Designing a minibinder against a WGR domain-containing protein

The target is a WGR domain-containing protein from Gammaproteobacteria.

Target sequence: MADKLIHEWYLEHCNAAENKNKFYEIMIWERGGKFYIARRYGRIGNNTKAKEIAEFEQFLSAEVKAQELVSAKQFSRKDRYTPVRNIRHNEPNVLTKSAKPQPKKPSKPAAPRKAEVSETDFWSGMVLA

Starting binder sequence: GIEELEEHVKQFEKLLKKYKKVKKIAEKNPKDKKLKNLMDDIEDEMDPYDYWIGRGLSLFTGINNREMSIEEMEKFAKELVKVLKKLQ

A model of the two together, with the target as the first chain:
């Protein structure tokens, strides 16, 4: 019954002159055959609680939204965040009945499909294509 | 589409109203770090809407939003939504 973390983006913005030392984290979680986006942010080192901000039936929809949020921070007209982590922790289930088994290679998207998934990693600045 | 742009504009407007209210209070209390942190948080929360509204403006009108103030962006985005809805 535990939620499964699929993908994590973690970004930081540091500007000593303005006393800014903050992070922004976007996660996609799998829950009961659906996918939700959790967001966490605050001062680096703070243990702030993640909040669910959207839910989707399909993983690709969640991934598009997550990339939207990450890109908005990475290319902000104000405080630009630098990508620090971009990690695939588990593979999403293309599921039918069981949402349990996870891939054995969670941390790197080794060669995802080209168009939608791997290019998302490119846009986030943590491209491994 | 236009429905997604309209929703983003509504959320942006809501956050901008909150920002302006907090800003007025913060200007009267310049040493209050909690108010400064709250302002930073609201600015960070506006980023996704600011980014995608700017893309929407560029896509539909060609307007370069790089130098626009946040208030100008809201104004143009609201007018764009009105025009697009009339054209259906």
């Amino acid at each position: 019954m535990a939620d499964k973390l699929i993908h994590e983006w973690y970004l930081e913005h540091c500007n000593a002159a303005e006393n800014k030392n903050k992070f922004y984290e976007i996660m996609i979680w799998e829950r009961g055959g659906k996918f939700y986006i959790a967001r966490r942010y605050g001062r680096i080192g703070n243990n702030t609680k993640a909040k669910e901000i959207a839910e989707f039936e399909q993983f690709l929809s969640a991934e598009v939204k997550a990339q939207e949020l990450v890109s908005a921070k990475q290319f902000s007209r104000k405080d630009r965040y630098t990508p620090v982590r971009n990690i695939r922790h588990n593979e999403p289930n293309v599921l039918t009945k069981s949402a349990k088994p996870q891939p054995k290679k969670p941390s790197k998207p080794a060669a995802p499909r080209k168009a939608e998934v791997s290019e998302t990693d490119f846009w986030s600045g943590m491209v491994l294509a | 589409g236009i429905e997604e742009l309209e929703e983003h504009v509504k959320q942006f407007e809501k956050l901008l109203k909150k920002y302006k209210k907090v800003k007025k209070i913060a200007e009267k209390n310049p040493k209050d770090k909690k108010l400064k942190n709250l302002m930073d948080d609201i600015e960070d929360e506006m980023d996704p809407y600011d980014y995608w509204i700017g893309r929407g403006l560029s896509l539909f009108t060609g307007i370069n939003n790089r130098e626009m103030s946040i208030e100008e962006m809201e104004k143009f985005a609201k007018e764009l939504v009105k025009v697009l809805k009339k054209l259906q």

All structures and binding outcomes here are computer predictions, with outcomes drawn from a model's score for the interface rather than from measurement.

The first variant, D47P/Y51F/R66Y, is predicted to bind worse than the starting design. Originally, binder D47 pairs with target K73 and hydrogen-bonds to S76, binder Y51 rests against target S71, A72 and F75, and binder R66 makes a backbone hydrogen bond to target R77. The variant has no reliable placement. Proline removes a charge and can distort a helix, making D47P a plausible but unproven cause.

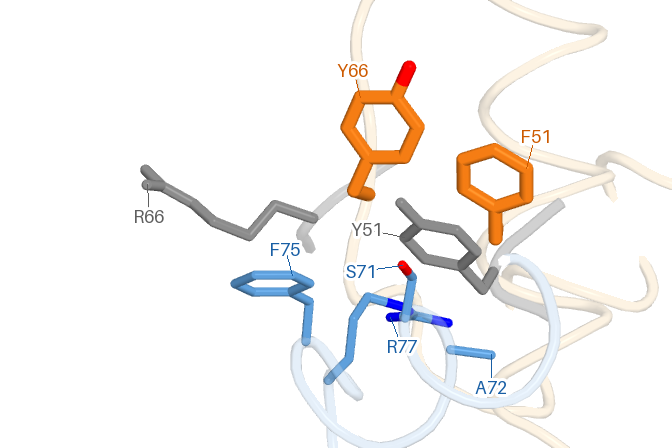
Y51F and R66Y on the earlier pose near target S71, A72, F75 and R77, with old side chains gray, new ones orange and target residues blue. Throughout, dashed lines are the polar contacts of just the one model drawn; the discussion ignores those that don't recur across predictions.

P48L is predicted to boost binding greatly. In the binder's second helix, proline touches target L69 and A72; leucine keeps both and reaches E68. The binder shifts, bringing its D47 against target A72 and its R66 against F75 and R80. Leucine probably covers this partly nonpolar stretch of target helix better, and it restores the backbone NH that proline lacks. This variant becomes the running best.

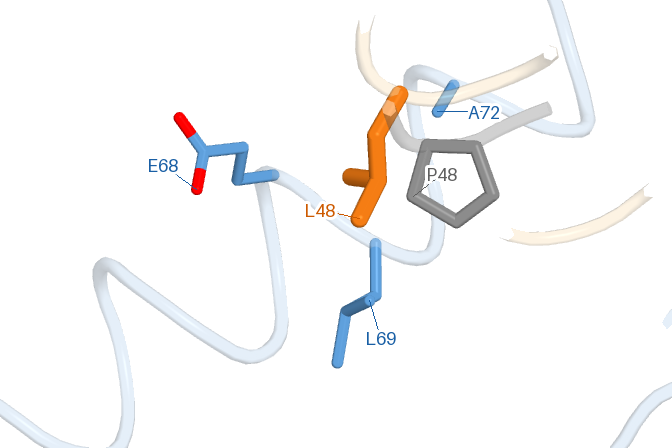
P48L beside target E68, L69 and A72.

With L59Y, predicted affinity is much lower. Neither residue at this second-helix position touches the target consistently, yet the binder moves. Its D47 leaves target A72, its D50 leaves R77, and its N65 trades a hydrogen bond to R77 for packing. The larger ring may disturb the binder's own structure, though the contacts cannot establish that.

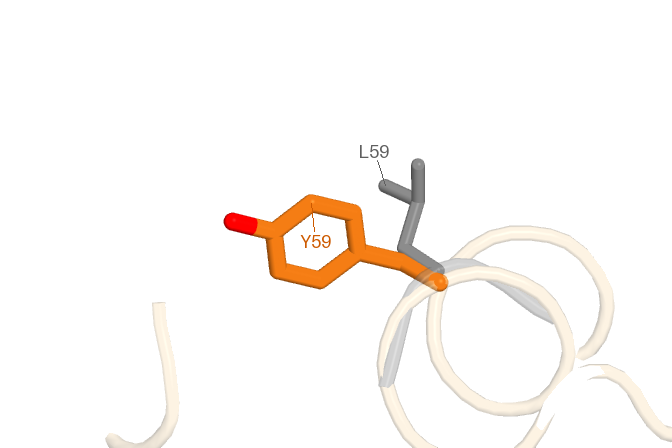
L59Y, with the old binder laid onto the new pose and no target residue close enough to draw.

L59H/E67Y/I70E is far inferior to the running best by the score, and the model cannot dock it with confidence. Binder L59 has no stable target partner, but E67, in a loop, forms a salt bridge with target R80, and I70, in the third helix, lies against target R77. Removing that charge pair or making two hydrophobic positions polar could each contribute.

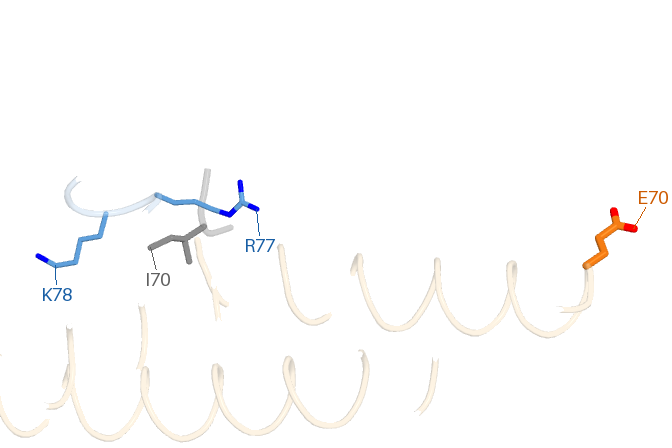
I70E on the earlier pose, near target R77 and K78.

E43D is predicted to be harmless, with no clear gain. Aspartate is one carbon shorter than glutamate but keeps this second-helix salt bridge to target K78, and after a shift binder D47 also pairs with K78. Either acid seems to serve, and the running best keeps E43.

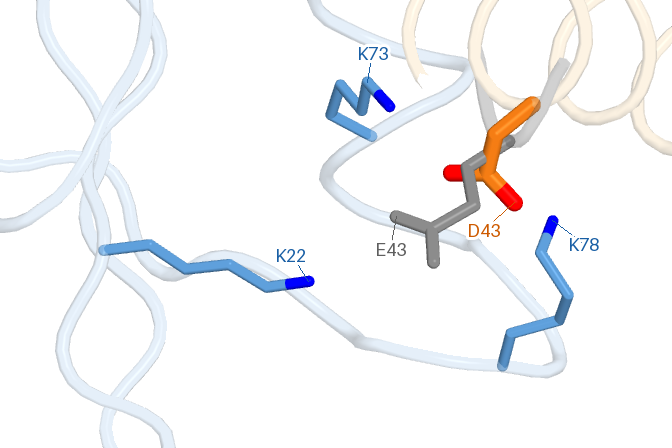
E43D with target K22, K73 and K78.

Y19I/I70V/M73L is predicted to diminish binding sharply. In the running best, Y19 in the first helix hydrogen-bonds to target K78, while I70 and M73 in the third both lean on target R77. Isoleucine cannot make the tyrosine's hydrogen bond, and valine and leucine have less reach than the residues they replace. With no dependable pose, these effects cannot be separated.

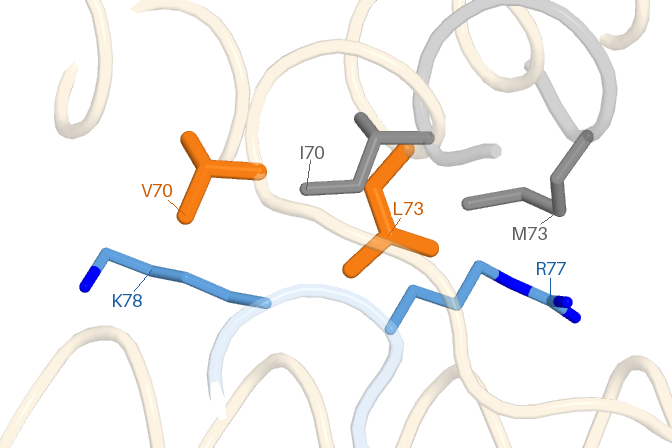
I70V and M73L on the earlier pose, near target R77 and K78.

For D44H/R66G/M73L, predicted affinity is also much lower. In the second helix, histidine gives up the aspartate's salt bridges to target R39 and K73, instead nestling against Y24, Y41 and K73 and hydrogen-bonding to K73. Glycine loses the binder loop's hold on target F75 and R80, and binder L73 only grazes R77. Binder E67 also parts from target R80. A looser loop is one possible explanation, but no substitution is isolated.

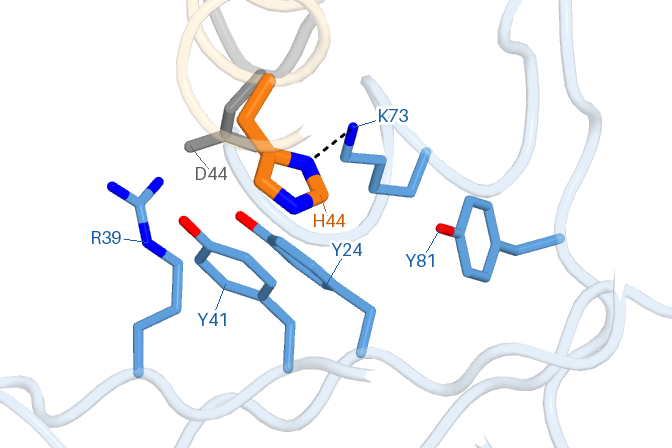
D44H among target Y24, R39, Y41, K73 and Y81.

M73E alone is predicted to be very harmful. The binder's methionine packs against target R77; glutamate forms a salt bridge with it, and the binder docks differently. A new charge pair is therefore no guarantee of improvement. Methionine's nonpolar bulk may matter more, either against the arginine or within the binder.

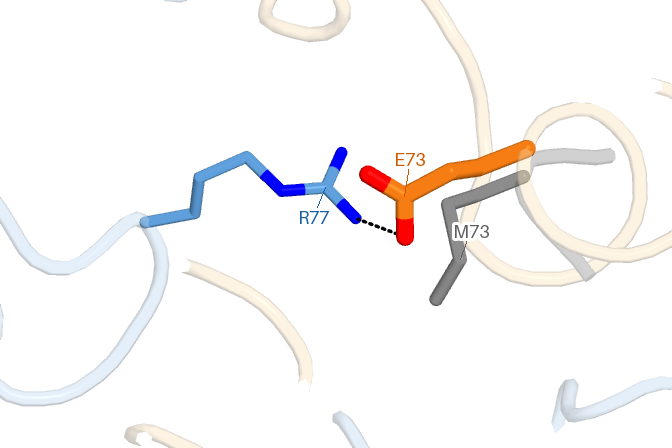
M73E and target R77, with the old binder laid onto the new pose.

D44H/E45D/E67D is predicted to bind better. Binder H44 again sits against target Y24, Y41 and K73, hydrogen-bonding to K73. Next door, where E45 had no regular partner, D45 pairs with target R39, replacing a salt bridge that D44 provided. In the loop, D67 loses the link to target R80. As the pose adjusts, binder D41 engages target Y41 and K51, while D47 gains K78 but leaves A72 and S76, and N65 loses a hydrogen bond to R77.

A ring against the target's tyrosines with an acid alongside looks complementary, although the credit belongs to the set. The result also suggests that H44 was not by itself responsible for the earlier loss with D44H/R66G/M73L. All three substitutions enter the running best.

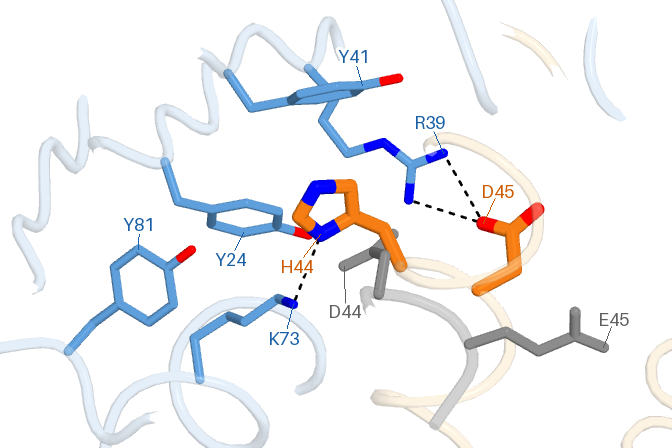
D44H and E45D among target Y24, R39, Y41, K73 and Y81.

W52L is superior by the score and is carried forward too. In the second helix, tryptophan lies against target E68 and hydrogen-bonds to its backbone; leucine keeps only the packing. The lost bond does not explain a gain, but the binder takes a different pose, which the smaller side chain may permit. In this new running best, the binder's first helix meets the target's C-terminal tail, including D121, W123, M126 and L128.

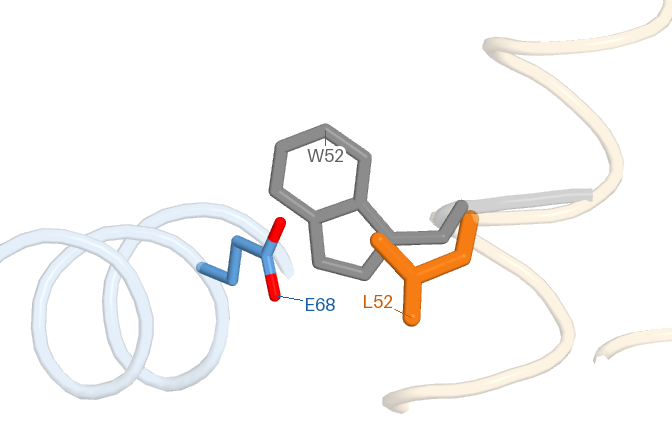
W52L and target E68, with the old binder laid onto the new pose.

Y19H/D45E/N65L is predicted to bind far worse, and it docks differently. Binder Y19 hydrogen-bonds to target D121 and packs against W123, whereas histidine holds neither. In the binder's loop, N65 packs against target R77 and makes a backbone hydrogen bond to it, but leucine hardly reaches it. Since binder E45 keeps the salt bridge to target R39, the other two substitutions are the likelier causes.

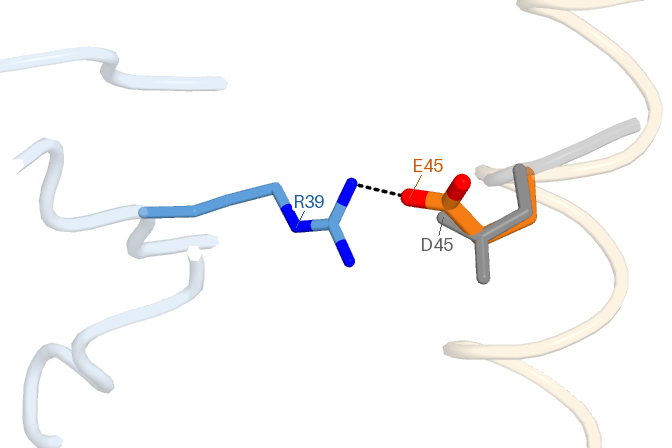
D45E and target R39, with the old binder laid onto the new pose.

D41S leaves predicted affinity about the same. Serine retains the backbone hydrogen bond from the binder's second helix to target Y41 but loses the aspartate's other bond to Y41 and its salt bridges to R39 and K51. Binder Y19 gains packing against target D121. Those salt bridges appear dispensable, perhaps because water competes for exposed charges. The running best keeps D41.

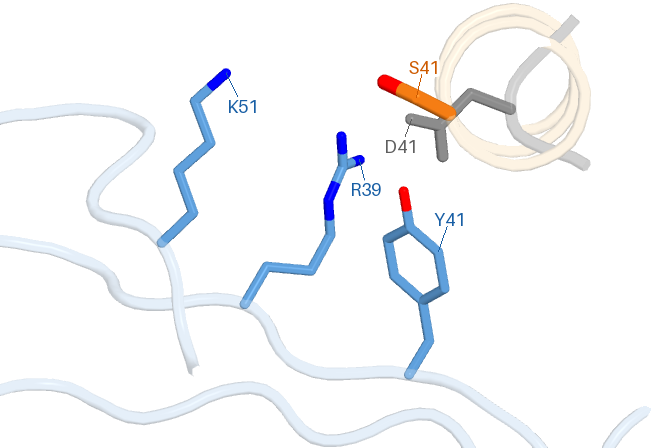
D41S with target R39, Y41 and K51.

S69Y is predicted to diminish binding. Both serine and tyrosine at this binder loop position merely brush target R77, so the ring adds no real contact. Meanwhile the binder shifts, losing the packing of its D47 on target K73 and its N65 on R77.

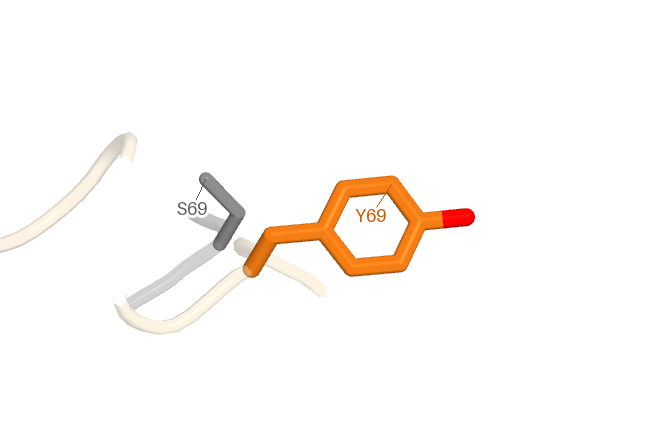
S69Y, with no target residue close enough to draw.

S69R is likewise inferior by the score. Arginine finds no lasting target partner, and binder Y19, K23 and E43 lose contacts with target W123, D121 and K78, respectively. Since both an aromatic and a charged replacement fare worse, serine's small size may suit this spot, just before the third helix.

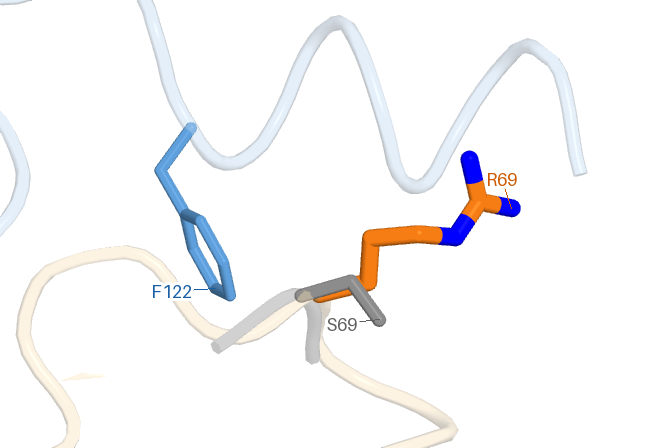
S69R and target F122, with the old binder laid onto the new pose.

M46R makes little difference to predicted binding. The second-helix methionine touches target W123, while arginine makes no persistent contact and the binder settles differently. The contacts do not explain why so much change costs so little. The running best keeps M46.

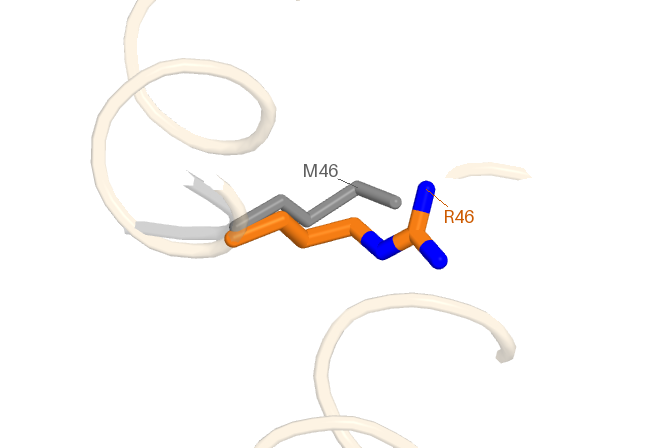
M46R, with the old binder laid onto the new pose and no target residue close enough to draw.

Predicted affinity is far lower with Y19L/K20Y/D50R, which yields no trustworthy pose. All three original residues touch the target's tail: binder Y19 at D121 and W123, K20 at M126 and L128, and D50 at W123. Binder D50 also pairs with target R77, so arginine there could replace attraction with repulsion. Losing the hydrogen bonds from binder Y19 to D121 and from K20 to the M126 backbone may matter too.

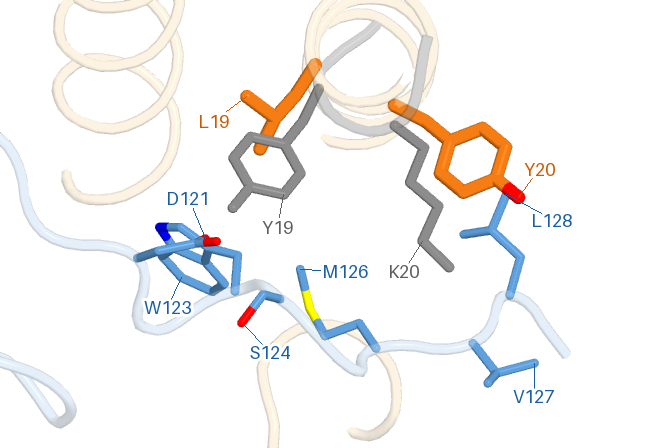
Y19L and K20Y on the earlier pose, near target D121, W123, S124, M126, V127 and L128.

K23Y is predicted to be neutral. This first-helix lysine pairs with target D121, whereas tyrosine has no consistent partner. Binder Y19 and K20 gain packing against target V127, and D47 loses its packing on K73. The gains and losses may cancel, and K23 stays in the running best.

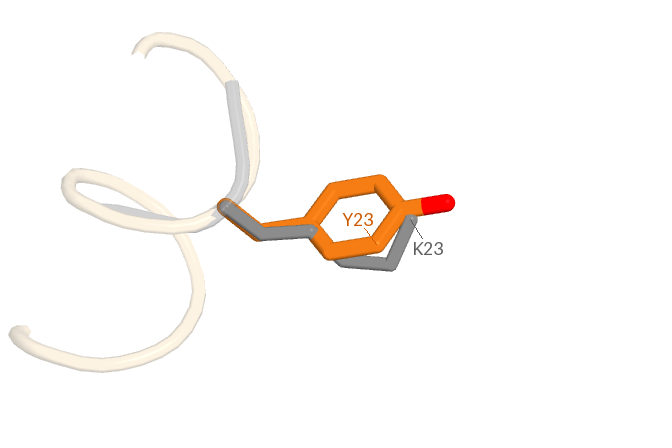
K23Y, with the old binder laid onto the new pose and no target residue close enough to draw.

D41F/D47Y/E71F is predicted to be strongly harmful, and its placement is uncertain. Aromatic rings replace binder D41, which pairs with target R39 and K51; D47, which bonds to target K73 and S76; and E71, which only skims target V127. Serine was tolerated at binder position 41, so losing that charge alone is an unlikely explanation. Added bulk or the loss of D47 is more plausible.

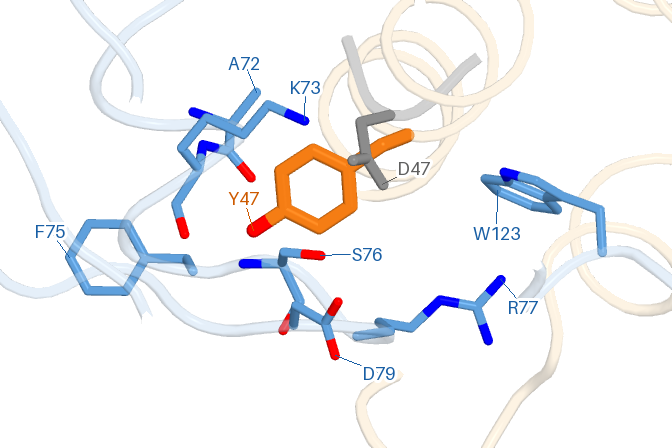
D47Y on the earlier pose, near target A72, K73, F75, S76, R77, D79 and W123.

The best design overall carries D44H/E45D/P48L/W52L/E67D. It is predicted to bind far better than the starting design, with a confidently modelled interface.

Final binder sequence: GIEELEEHVKQFEKLLKKYKKVKKIAEKNPKDKKLKNLMDDIEHDMDLYDYLIGRGLSLFTGINNRDMSIEEMEKFAKELVKVLKKLQ

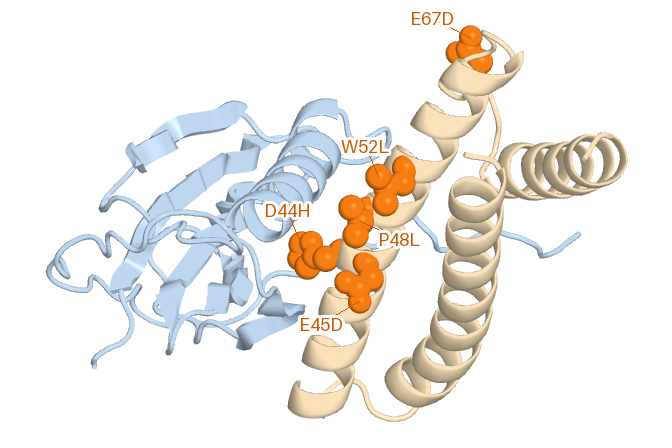
The whole final complex, with the target pale blue, the binder pale orange and side chains that differ from the start as orange spheres.

The predictions favor a binder whose second helix lays nonpolar side chains along the target helix from E68 to F75. Leucine at binder positions 48 and 52 has the clearest support, since each was tested alone, while binder Y51 covers target S71, A72 and F75. Around that patch, the favored design sets acids against the target's basic residues: D45 to R39, D47 to K73, D50 to R77, and either acid at position 43 to K78. Binder H44 fits against target Y24, Y41 and K73, though its benefit is seen only in combination.

The target's tail is modelled against nonpolar and long side chains, including binder F12, L16, Y19, K20 and I70, while the backbone around binder N65 and M68 holds target R77. The predictions favor keeping Y19, D47 and I70, with the caution that they were changed only in groups. Binder positions 23, 41 and 46 each tolerate the single substitution tried. What the predictions disfavor is proline at binder position 48, tyrosine at 59, large side chains at 69 and glutamate at 73, even though that glutamate makes a salt bridge.